Shaping an antibody Fv against HypA

The chemical problem on this face of HypA is that greasy and charged groups lie side by side. A helix presents leucine, methionine and isoleucine, then glutamates and an arginine, with strands alongside. A binder must cover the hydrocarbon without leaving buried charges unpartnered.

The target is the hydrogenase maturation factor HypA from Desulfovibrio: MHELALAQGMLDIATEELSRHNCKRLTLLRVNVGAMSGVVPECLDFAFSSLVQGTVHEGARLEIVKIPLKLKCICGEEFEADNGPFDLPACPKCGEVIGHRVLAGKEMQVDWIEGE

The starting binder is this antibody Fv: VH: DVQLQESGPSLVKPSQTLSLTCSVTGDSVSSDYWSWIRKFPGNRLEYMGYVYLEGLSFYNPSLKSRISITRDTSKNQYYLDLNSVTTEDTATYYCANRNAEYWGQGTLVTVSA VL: DIVLTQSPATLSVTPGNSVSLSCRASQSVSNYLHWYQQKSHESPRLLIKYASTLASGIPSRFSGSGSGTDFTLSINSVETEDFGMYFCQQHYSLPQTFGGGTKLEIK

Here is the predicted structure of the unmutated complex.
């Protein structure tokens, strides 16, 4: 499952960072997940919880920051969209629905790590 | 033995996207951290970021949302895209593994009108 | 970001003499400091990892010492092949950062 492999990768990044700082237990992991990343946040949260269960990291909080889709129309207008997978947003200035450039919303990034 | 090789254009115009490819041999792009590092005129080095398992990334905050590092496991390659370049992005670009134990040969990219 | 300050900027030395290059960090990096050599028209080469561990294939005249904020690269009996740029890098906190470099010139 894609979300399980992602959760493992996030844990790898977090535990390597923690070990350099002599921390033994992860307490908070914050990740940025774009609207067009293909990741289902609820599935990612479940996968993460499953991976830390029974480990020293049990109870660690996964904070998922959803990054909205940000587009630039060919007319130059930049706008945000709150879209499902099949909706094509119209430019609020000119009405065009095709040819928008994605400025944000594809992220899959580790943002913040806390431990003790 | 791990070998890294950069490829891409040597000249890019301001406001365009700089796109580079790193071809990896002797290791799998899917199994490690793979980095981009650049060296400016005047010998200043900057760590740009990496890509890891499943496309997870870390980017230097100095590059904000201009940078994207991606991979293609079927080609055993990873990529740098740097948007909205200026002349200040002129540098030699290196690919490297996560601890910079192995470096590519570097490719000079000049941003000029 | 952790700032690494290298000194001197340029060091001229007669072959056969020994030298020491300094790298100072703006905050502790423990032992997560690496040293690189870069000769003209070449890629950087790892010399020392984790402050004091000699990288594979590097001559024993190179050594590293220090921890926390103060680090030293030493070259015992400098050879003509040793001239070039030397960089330190911290690998303690993201983003990794590099020092500004020391140029070693053969007098």
């Amino acid at each position: 499952m894609h979300e399980l492999a992602l959760a493992q990768g996030m844990l790898d990044i977090a535990t390597e960072e923690l070990s350099r700082h002599n921390c033994k237990r992860l307490t908070l992991l914050r990740v940025n997940v774009g609207a067009m990343s293909g990741v289902v946040p609820e599935c990612l949260d479940f996968a993460f919880s499953s991976l830390v269960q029974g480990t020293v990291h049990e109870g660690a909080r996964l904070e998922i920051v959803k990054i909205p889709l940000k587009l630039k129309c060919i007319c130059g207008e930049e706008f945000e969209a709150d879209n499902g997978p099949f909706d094509l947003p119209a430019c609020p200035k000119c009405g065009e629905v095709i040819g928008h450039r994605v400025l944000a919303g594809k992220e899959m990034q580790v943002d913040w790590i806390e431990g003790e | 033995d791990v070998q890294l090789q950069e490829s891409g254009p040597s000249l890019v115009k301001p406001s365009q996207t700089l796109s580079l490819t790193c071809s990896v041999t002797g290791d799998s792009v899917s199994s490690d951290y793979w980095s981009w590092i650049r060296k400016f005129p005047g010998n200043r080095l900057e760590y740009m970021g990496y890509v890891y398992l499943e496309g997870l990334s870390f980017y230097n905050p100095s590059l904000k949302s201009r940078i994207s590092i991606t991979r293609d496991t079927s080609k055993n390659q990873y990529y740098l895209d740097l948007n909205s370049v200026t002349t200040e992005d002129t540098a030699t670009y290196y690919c490297a593994n996560r601890n910079a134990e192995y470096w590519g040969q570097g490719t000079l990219v000049t941003v000029s009108a | 970001d952790i700032v690494l300050t290298q000194s001197p900027a340029t060091l001229s030395v007669t072959p056969g003499n020994s030298v020491s290059l300094s790298c100072r960090a703006s905050q502790s990096v423990s032992n997560y400091l690496h040293w690189y050599q870069q000769k003209s028209h070449e890629s950087p080469r790892l010399l020392i990892k984790y402050a004091s561990t000699l990288a594979s294939g590097i001559p024993s005249r190179f050594s590293g010492s220090g921890s926390g904020t103060d680090f030293t690269l030493s070259i015992n009996s400098v050879e003509t092949e040793d001239f070039g740029m030397y960089f330190c890098q911290q690998h303690y906190s993201l983003p990794q950062t590099f020092g500004g470099g020391t140029k070693l010139e053969i007098k």

Every structure and outcome here is computed, with no measured affinity behind it. Binder residues are marked HC (heavy chain) or LC (light chain), and unmarked residues are the target's. Numbering runs sequentially along each chain, not by an antibody scheme. Each variant is made from, and compared with, the best design so far, called the template.

Q: HC Leu53 in CDR-H2 rests on Gly9, and LC Tyr32 in CDR-L1 lies against Arg20. After HC p.Leu53Ile / LC p.Tyr32Met, does the binder bind more or less avidly?

A: Far less avidly, the prediction says, and no reliable complex emerges. Methionine may be a poor substitute for a flat ring against arginine, though either swap could be responsible.

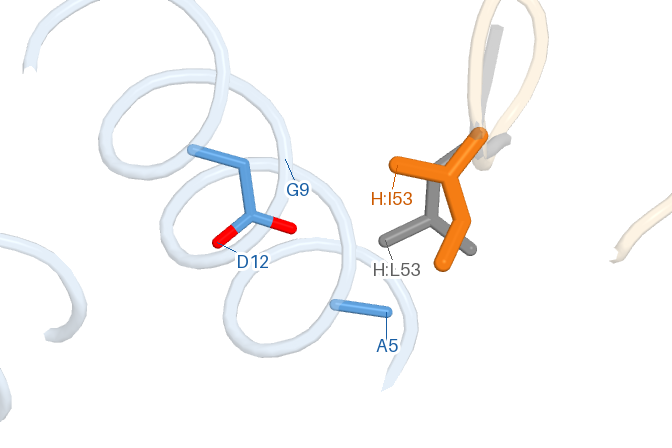
HC p.Leu53Ile is overlaid on the template's pose near Ala5, Gly9 and Asp12, with the old side chain gray, the new one orange and target residues blue. Here and below, any dashes link polar atoms that lie close in one sampled model; the text follows the consensus of the predictions, so the two can differ.

Q: LC Tyr32 covers Arg20, while LC Ser93 in CDR-L3 only grazes Glu17 and His21. Is the binder improved by LC p.Tyr32Asn/p.Ser93Thr?

A: It appears not; predicted binding worsens sharply, leaving no trustworthy pose. Serine to threonine is a modest change, so suspicion falls on the lost ring.

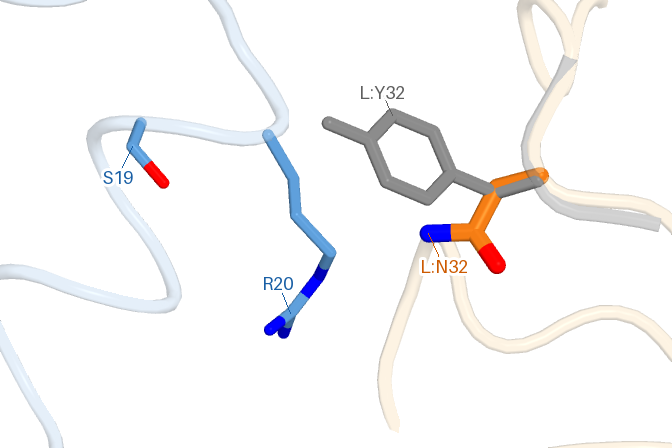
LC p.Tyr32Asn is overlaid on the template's pose beside Ser19 and Arg20.

Q: HC Tyr33 in CDR-H1 leans on Ile13, and LC His91 in CDR-L3 makes a backbone hydrogen bond to Arg20. What happens to affinity with HC p.Tyr33Lys / LC p.His91Lys?

A: Predicted affinity holds about steady, and the template stays. HC Lys33 trades Ile13 packing for a salt bridge with Glu16, while LC Lys91 keeps the backbone bond. HC Lys64 pairs with Asp111, but HC Tyr52 stops packing against Asp12. Gains and losses plausibly cancel.

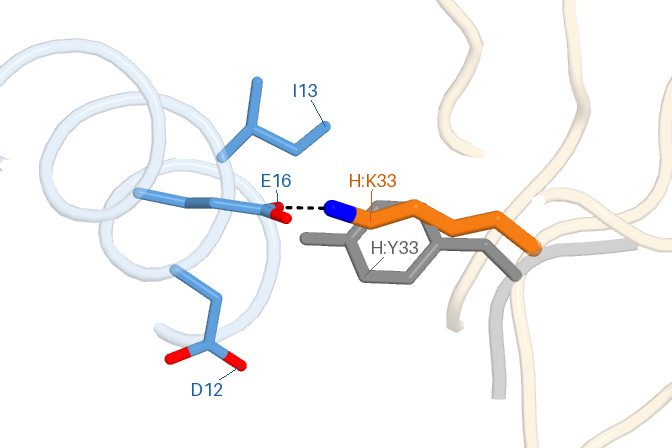
HC p.Tyr33Lys is shown with Asp12, Ile13 and Glu16.

Q: HC Tyr33 contacts Ile13, and LC Tyr92 both covers and hydrogen-bonds to Arg20 and His21. After HC p.Tyr33Asn / LC p.Tyr92Thr, is binding more or less avid?

A: Much less avid, by prediction, with no dependable placement. Two broad rings give way to small polar groups, probably stripping contact from two parts of the helix.

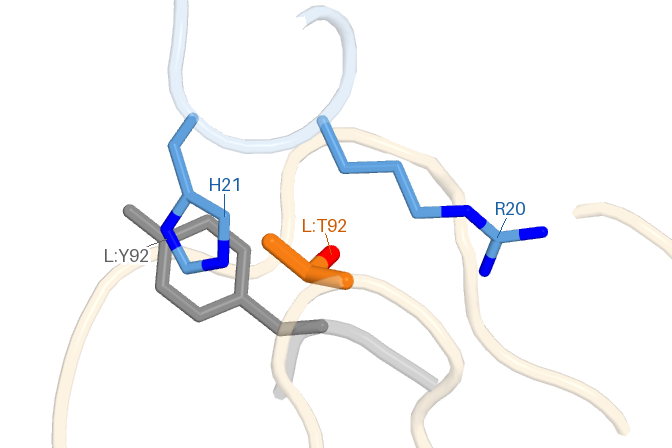
LC p.Tyr92Thr is shown with Arg20 and His21.

Q: In CDR-H2, HC Tyr50 brushes Ile13, HC Glu54 hydrogen-bonds to His2 and contacts Ala5 and Leu6, and HC Tyr59 rests on Gln109. Does HC p.Tyr50Phe/p.Glu54Pro/p.Tyr59Arg improve the binder?

A: It appears not; modelled binding is far worse and the pose uncertain. Proline restricts the backbone and may distort the loop, but it is not tested alone.

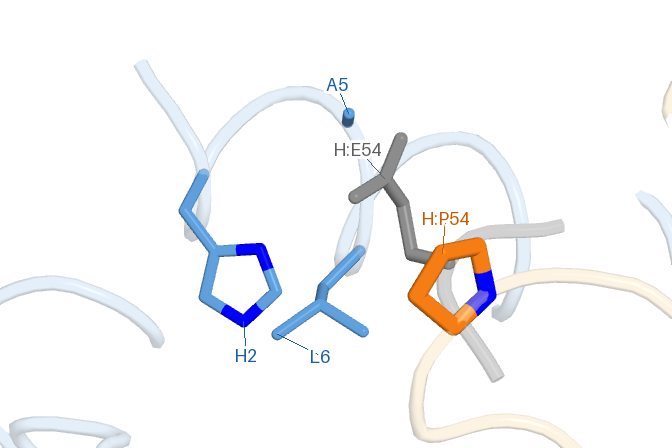
HC p.Glu54Pro is overlaid on the template's pose near His2, Ala5 and Leu6.

Q: HC Tyr33 touches Ile13, LC Tyr32 touches Arg20, and LC Tyr92 holds Arg20 and His21. What happens to affinity with HC p.Tyr33Val / LC p.Tyr32Glu/p.Tyr92Asn?

A: Predicted affinity falls steeply, and no convincing complex forms. Offering Arg20 an acid at LC position 32 apparently cannot make up for removing three rings.

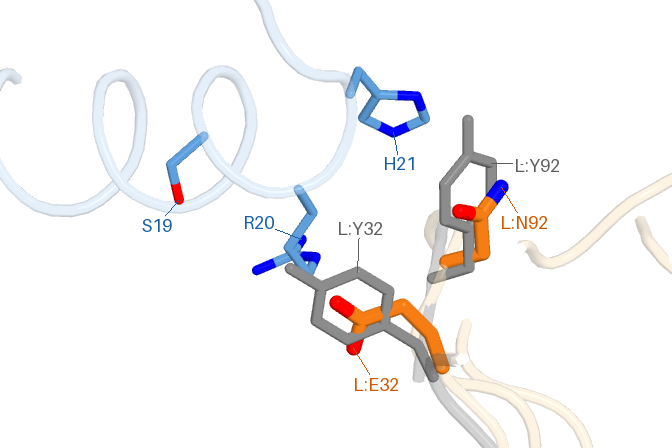
LC p.Tyr32Glu/p.Tyr92Asn is overlaid on the template's pose by Ser19, Arg20 and His21.

Q: HC Tyr33 sits against Ile13, and LC Ser93 skims Glu17 and His21. After HC p.Tyr33Arg / LC p.Ser93Asp, does the binder bind more or less avidly?

A: More avidly, the prediction suggests, so this becomes the template. HC Arg33 keeps the Ile13 contact and forms a salt bridge with Glu16, and LC Asp93 hydrogen-bonds to His21. HC Leu56 gains Gln109, while HC Tyr52 loses its Asp12 packing and LC Tyr92 one bond to His21. Arginine's long stem and charged tip seem suited to this mixed patch, though the swaps share the credit.

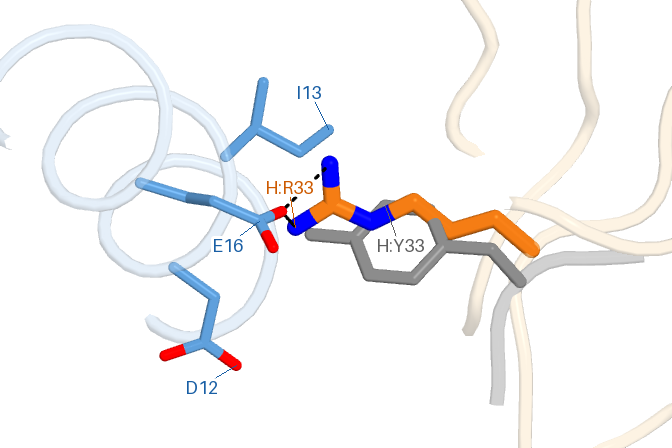
HC p.Tyr33Arg is shown with Asp12, Ile13 and Glu16.

Q: HC Tyr50 now presses on Ile13, and LC Tyr32 still covers Arg20. Is the binder improved by HC p.Tyr50Val / LC p.Tyr32Ile?

A: It appears not; predicted binding deteriorates badly, without a credible pose. Both replacements are hydrophobic, so the rings' reach and flatness probably matter beyond their greasiness.

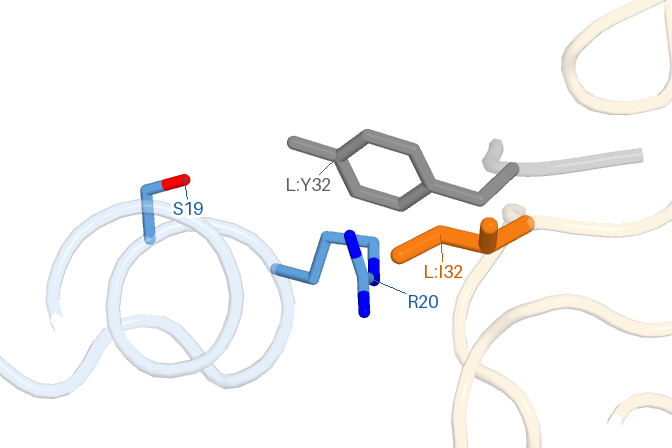
LC p.Tyr32Ile is shown with Ser19 and Arg20.

Q: HC Gly55 in CDR-H2 grazes Met108, HC Tyr59 rests on Gln109, and LC His91 bonds to Arg20 through the backbone. What happens to affinity with HC p.Gly55Asn/p.Tyr59Ser / LC p.His91Asp?

A: Predicted affinity rises greatly, and all three swaps enter the template. LC Asp91 keeps the backbone bond and adds a salt bridge with Arg20, the likeliest source of the gain, since HC Asn55 and HC Ser59 make only glancing contact. HC Tyr52 regains its Asp12 packing and HC Asn83 bonds to the Leu103 backbone, while HC Leu56 loses Gln109 and HC Ser57 a bond to Met108.

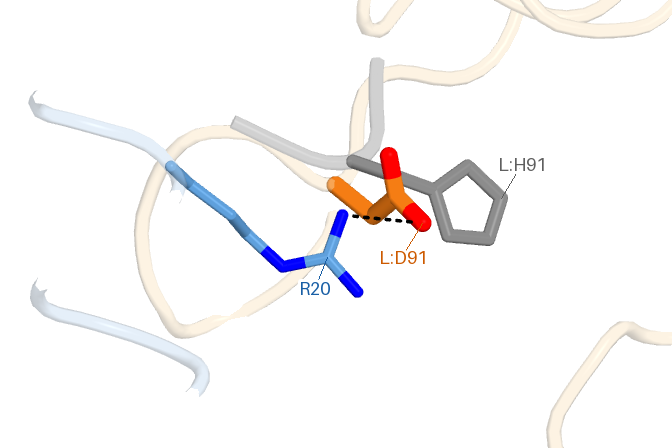
LC p.His91Asp is shown with Arg20.

Q: HC Ser59 hardly meets Gln109, and LC Asp91 holds Arg20 by a salt bridge and a backbone bond. After HC p.Ser59Arg / LC p.Asp91Glu, is binding more or less avid?

A: Less avid, according to the prediction. HC Arg59 contacts and hydrogen-bonds to Gln109, while LC Glu91 lies against Arg20, keeping the salt bridge but losing the backbone bond. That loss might matter, but the contacts do not clearly explain the decline.

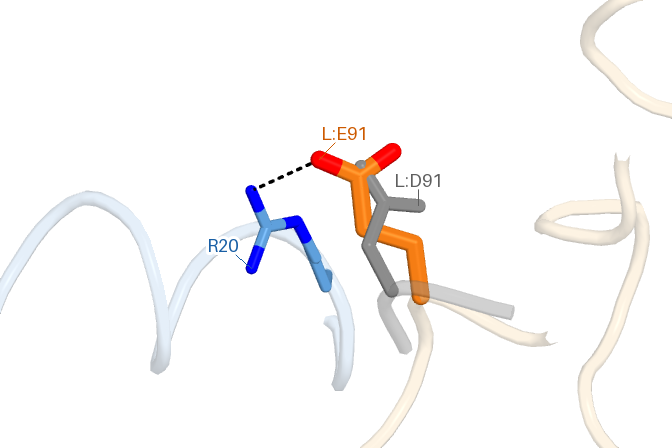
LC p.Asp91Glu is shown with Arg20.

Q: HC Leu53 rests on Gly9, and HC Arg98 in CDR-H3 pairs with Glu16 while lying near the like-charged Arg20. Does HC p.Leu53Val/p.Arg98Lys improve the binder?

A: It appears so; predicted binding strengthens and both swaps are kept. HC Val53 only skims Ala5, Leu6 and Gly9, and HC Leu56 gains contact with Leu6. HC Lys98 retains both the salt bridge and the awkward neighbour. Smaller side chains may let the loops settle closer, but the cause is unclear.

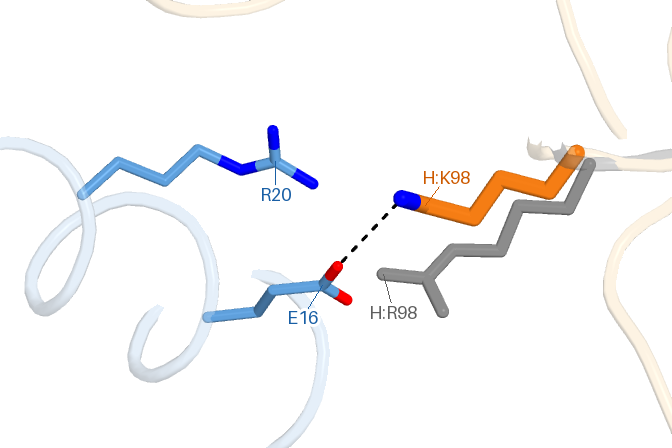
HC p.Arg98Lys is shown with Glu16 and Arg20.

Q: HC Leu56 in CDR-H2 nestles among Leu6, Gly9, Met10, Ile13, Met108 and Val110, and LC Tyr32 covers Arg20. What happens to affinity with HC p.Leu56Ile / LC p.Tyr32Phe?

A: Predicted affinity falls. HC Ile56 loses Ile13, Met108 and Val110, whereas LC Phe32 still covers Arg20. HC Arg33 gains a salt bridge with Glu17, and HC Glu54 stops packing against His2. Isoleucine branches nearer the backbone and probably fills the hollow less well, though the missing LC hydroxyl could also count.

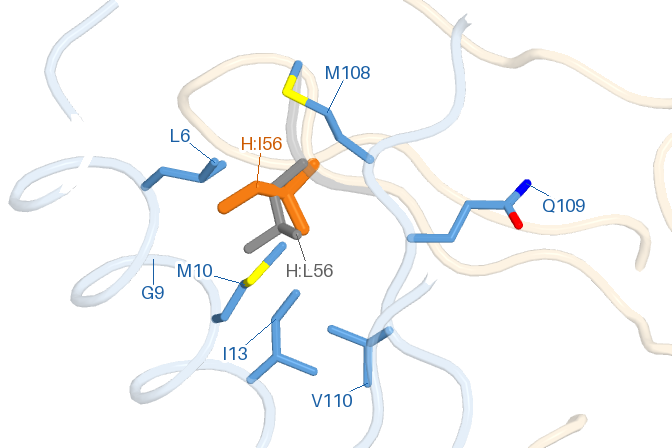
HC p.Leu56Ile is shown among Leu6, Gly9, Met10, Ile13, Met108 and Val110.

Q: HC Tyr50 lies against Ile13, and LC Leu94 in CDR-L3 against Glu17. After HC p.Tyr50Asn / LC p.Leu94Ile, does the binder bind more or less avidly?

A: Less avidly, in the model. HC Asn50 makes no lasting contact, and LC Ile94 only brushes Glu17. Thinner packing at both places is the likely cost.

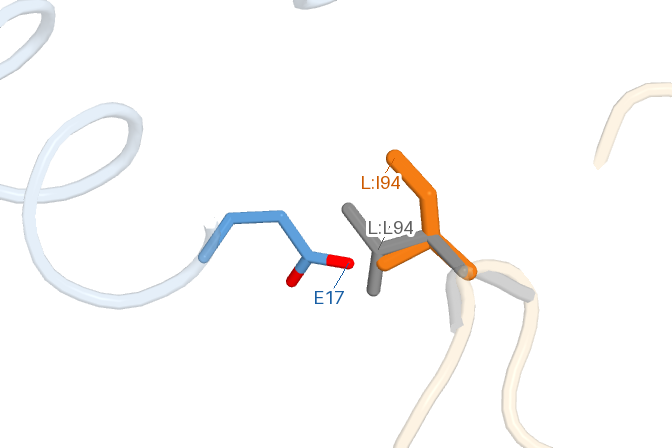
LC p.Leu94Ile is shown with Glu17.

Q: HC Tyr50 touches Ile13, HC Glu54 bonds to His2 and rests on it, Ala5 and Leu6, and LC Asp91 pairs with Arg20. Is the binder improved by HC p.Tyr50Phe/p.Glu54Gly / LC p.Asp91Glu?

A: It appears not; predicted binding hardly changes, and the template stays. HC Phe50 keeps Ile13, HC Gly54 gives up most contact, and LC Glu91 keeps only the backbone bond. HC Leu56 loses Leu6, while Glu17 gains a backbone bond from LC Leu94 and a like-charged neighbour in LC Asp93. Either the lost contacts are dispensable or the phenylalanine offsets them.

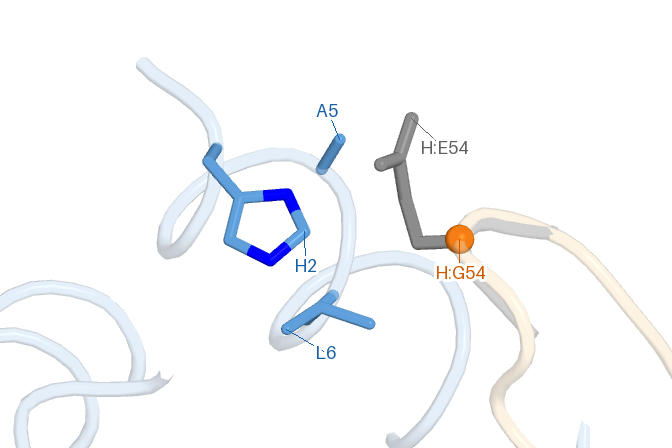
HC p.Glu54Gly is shown with His2, Ala5 and Leu6.

Q: HC Ser57 in CDR-H2 makes backbone-to-backbone bonds with Met108 and Val110, and LC Leu94 rests on Glu17. What happens to affinity with HC p.Ser57Lys / LC p.Leu94Pro?

A: Predicted affinity drops heavily, with no reliable pose. Lysine might crowd the strand pairing, or proline might reshape CDR-L3; this variant cannot separate the two.

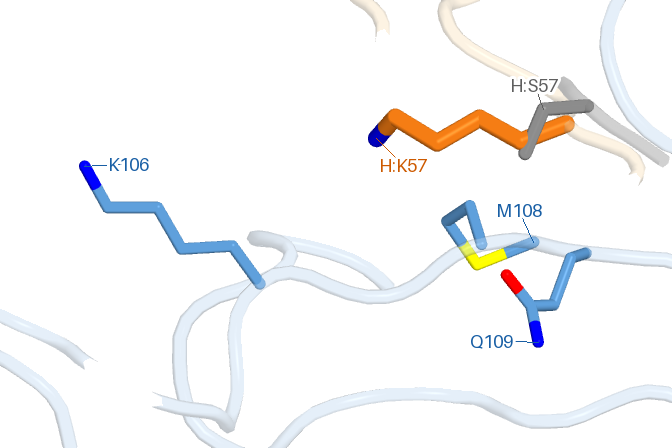
HC p.Ser57Lys is shown with Lys106, Met108 and Gln109.

Q: HC Arg33 engages Ile13 and Glu16, and HC Leu56 fills the hollow between helix and strand. After HC p.Arg33Tyr/p.Leu56Tyr, is binding more or less avid?

A: Far less avid, by prediction, and the docking becomes uncertain. The starting design accommodates HC Tyr33, so an oversized ring at HC position 56 is the stronger suspect.

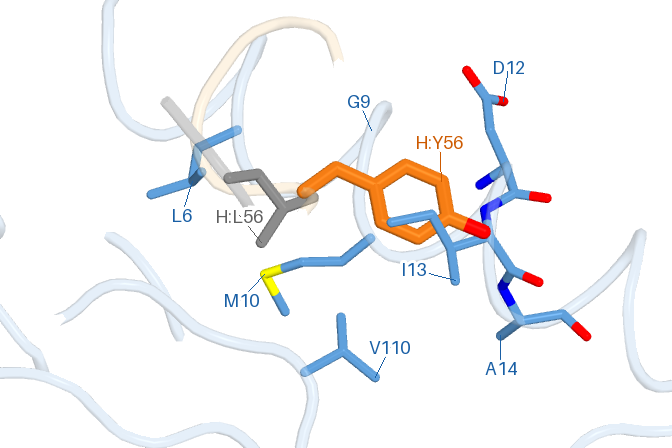
HC p.Leu56Tyr is overlaid on the template's pose among Leu6, Gly9, Met10, Ile13 and Val110.

Q: HC Leu56 occupies that same hollow, and LC Asp91 pairs with Arg20. Does HC p.Leu56Phe / LC p.Asp91Leu improve the binder?

A: It appears not; computed binding is much worse and no pose is dependable. Phenylalanine probably overfills the hollow too, while leucine offers Arg20 no countercharge.

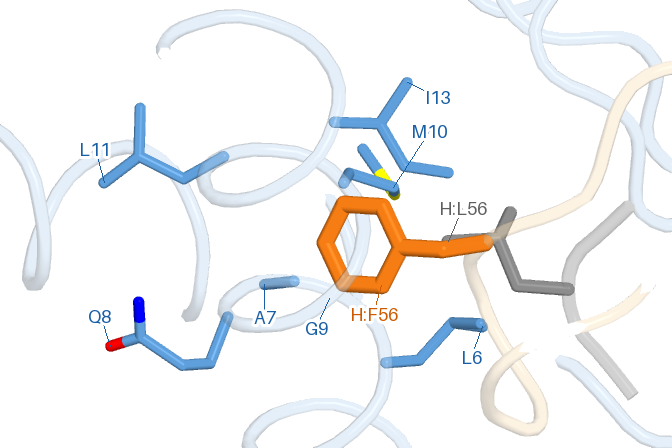
HC p.Leu56Phe is overlaid on the template's pose near Leu6, Gly9, Met10 and Ile13.

Q: HC Tyr50 rests on Ile13, and LC Pro95 in CDR-L3 has no lasting target contact. What happens to affinity with HC p.Tyr50Phe / LC p.Pro95Leu?

A: Predicted affinity rises, and this becomes the template. HC Phe50 keeps Ile13, and LC Leu95 stays clear of the target. LC Leu94 gains packing on Ile13 and a backbone bond to Glu17, although LC Asp93 nears that like charge. Removing the proline may relax the loop, or dropping the hydroxyl may suit the greasy surroundings.

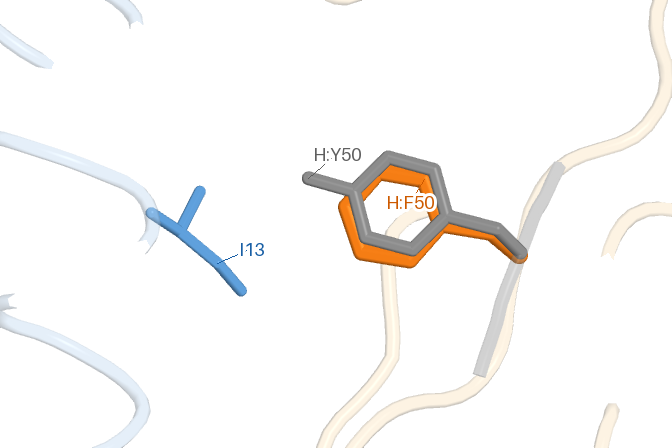
HC p.Tyr50Phe is shown with Ile13.

The best design overall, predicted to bind far better than the start, carries HC p.Tyr33Arg/p.Tyr50Phe/p.Leu53Val/p.Gly55Asn/p.Tyr59Ser/p.Arg98Lys and LC p.His91Asp/p.Ser93Asp/p.Pro95Leu.

Its sequence is: VH: DVQLQESGPSLVKPSQTLSLTCSVTGDSVSSDRWSWIRKFPGNRLEYMGFVYVENLSFSNPSLKSRISITRDTSKNQYYLDLNSVTTEDTATYYCANKNAEYWGQGTLVTVSA VL: DIVLTQSPATLSVTPGNSVSLSCRASQSVSNYLHWYQQKSHESPRLLIKYASTLASGIPSRFSGSGSGTDFTLSINSVETEDFGMYFCQQDYDLLQTFGGGTKLEIK

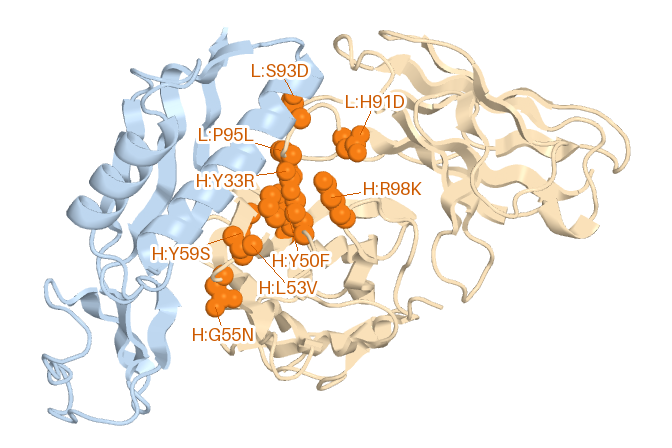
The whole final complex is shown with the target pale blue, the binder pale orange and the side chains changed from the start as orange spheres.

What does HypA want from a binder? Since every variant combines swaps, each preference is an inference. The predictions favor leucine at HC position 56, between Met10, Ile13, Met108 and Val110, with HC Ser57 pairing along the strand. Around Ile13 they favor rings at HC positions 50 and 52, joined by LC Leu94. Glu16 suits positive partners, HC Arg33 and HC Lys98. Arg20 and His21 suit the rings of LC Tyr32 and LC Tyr92 together with the short acids LC Asp91 and LC Asp93.

The predictions disfavor variants that put aromatics or isoleucine at HC position 56, remove the rings at HC position 50 or LC positions 32 and 92, or introduce proline at HC position 54 or LC position 94.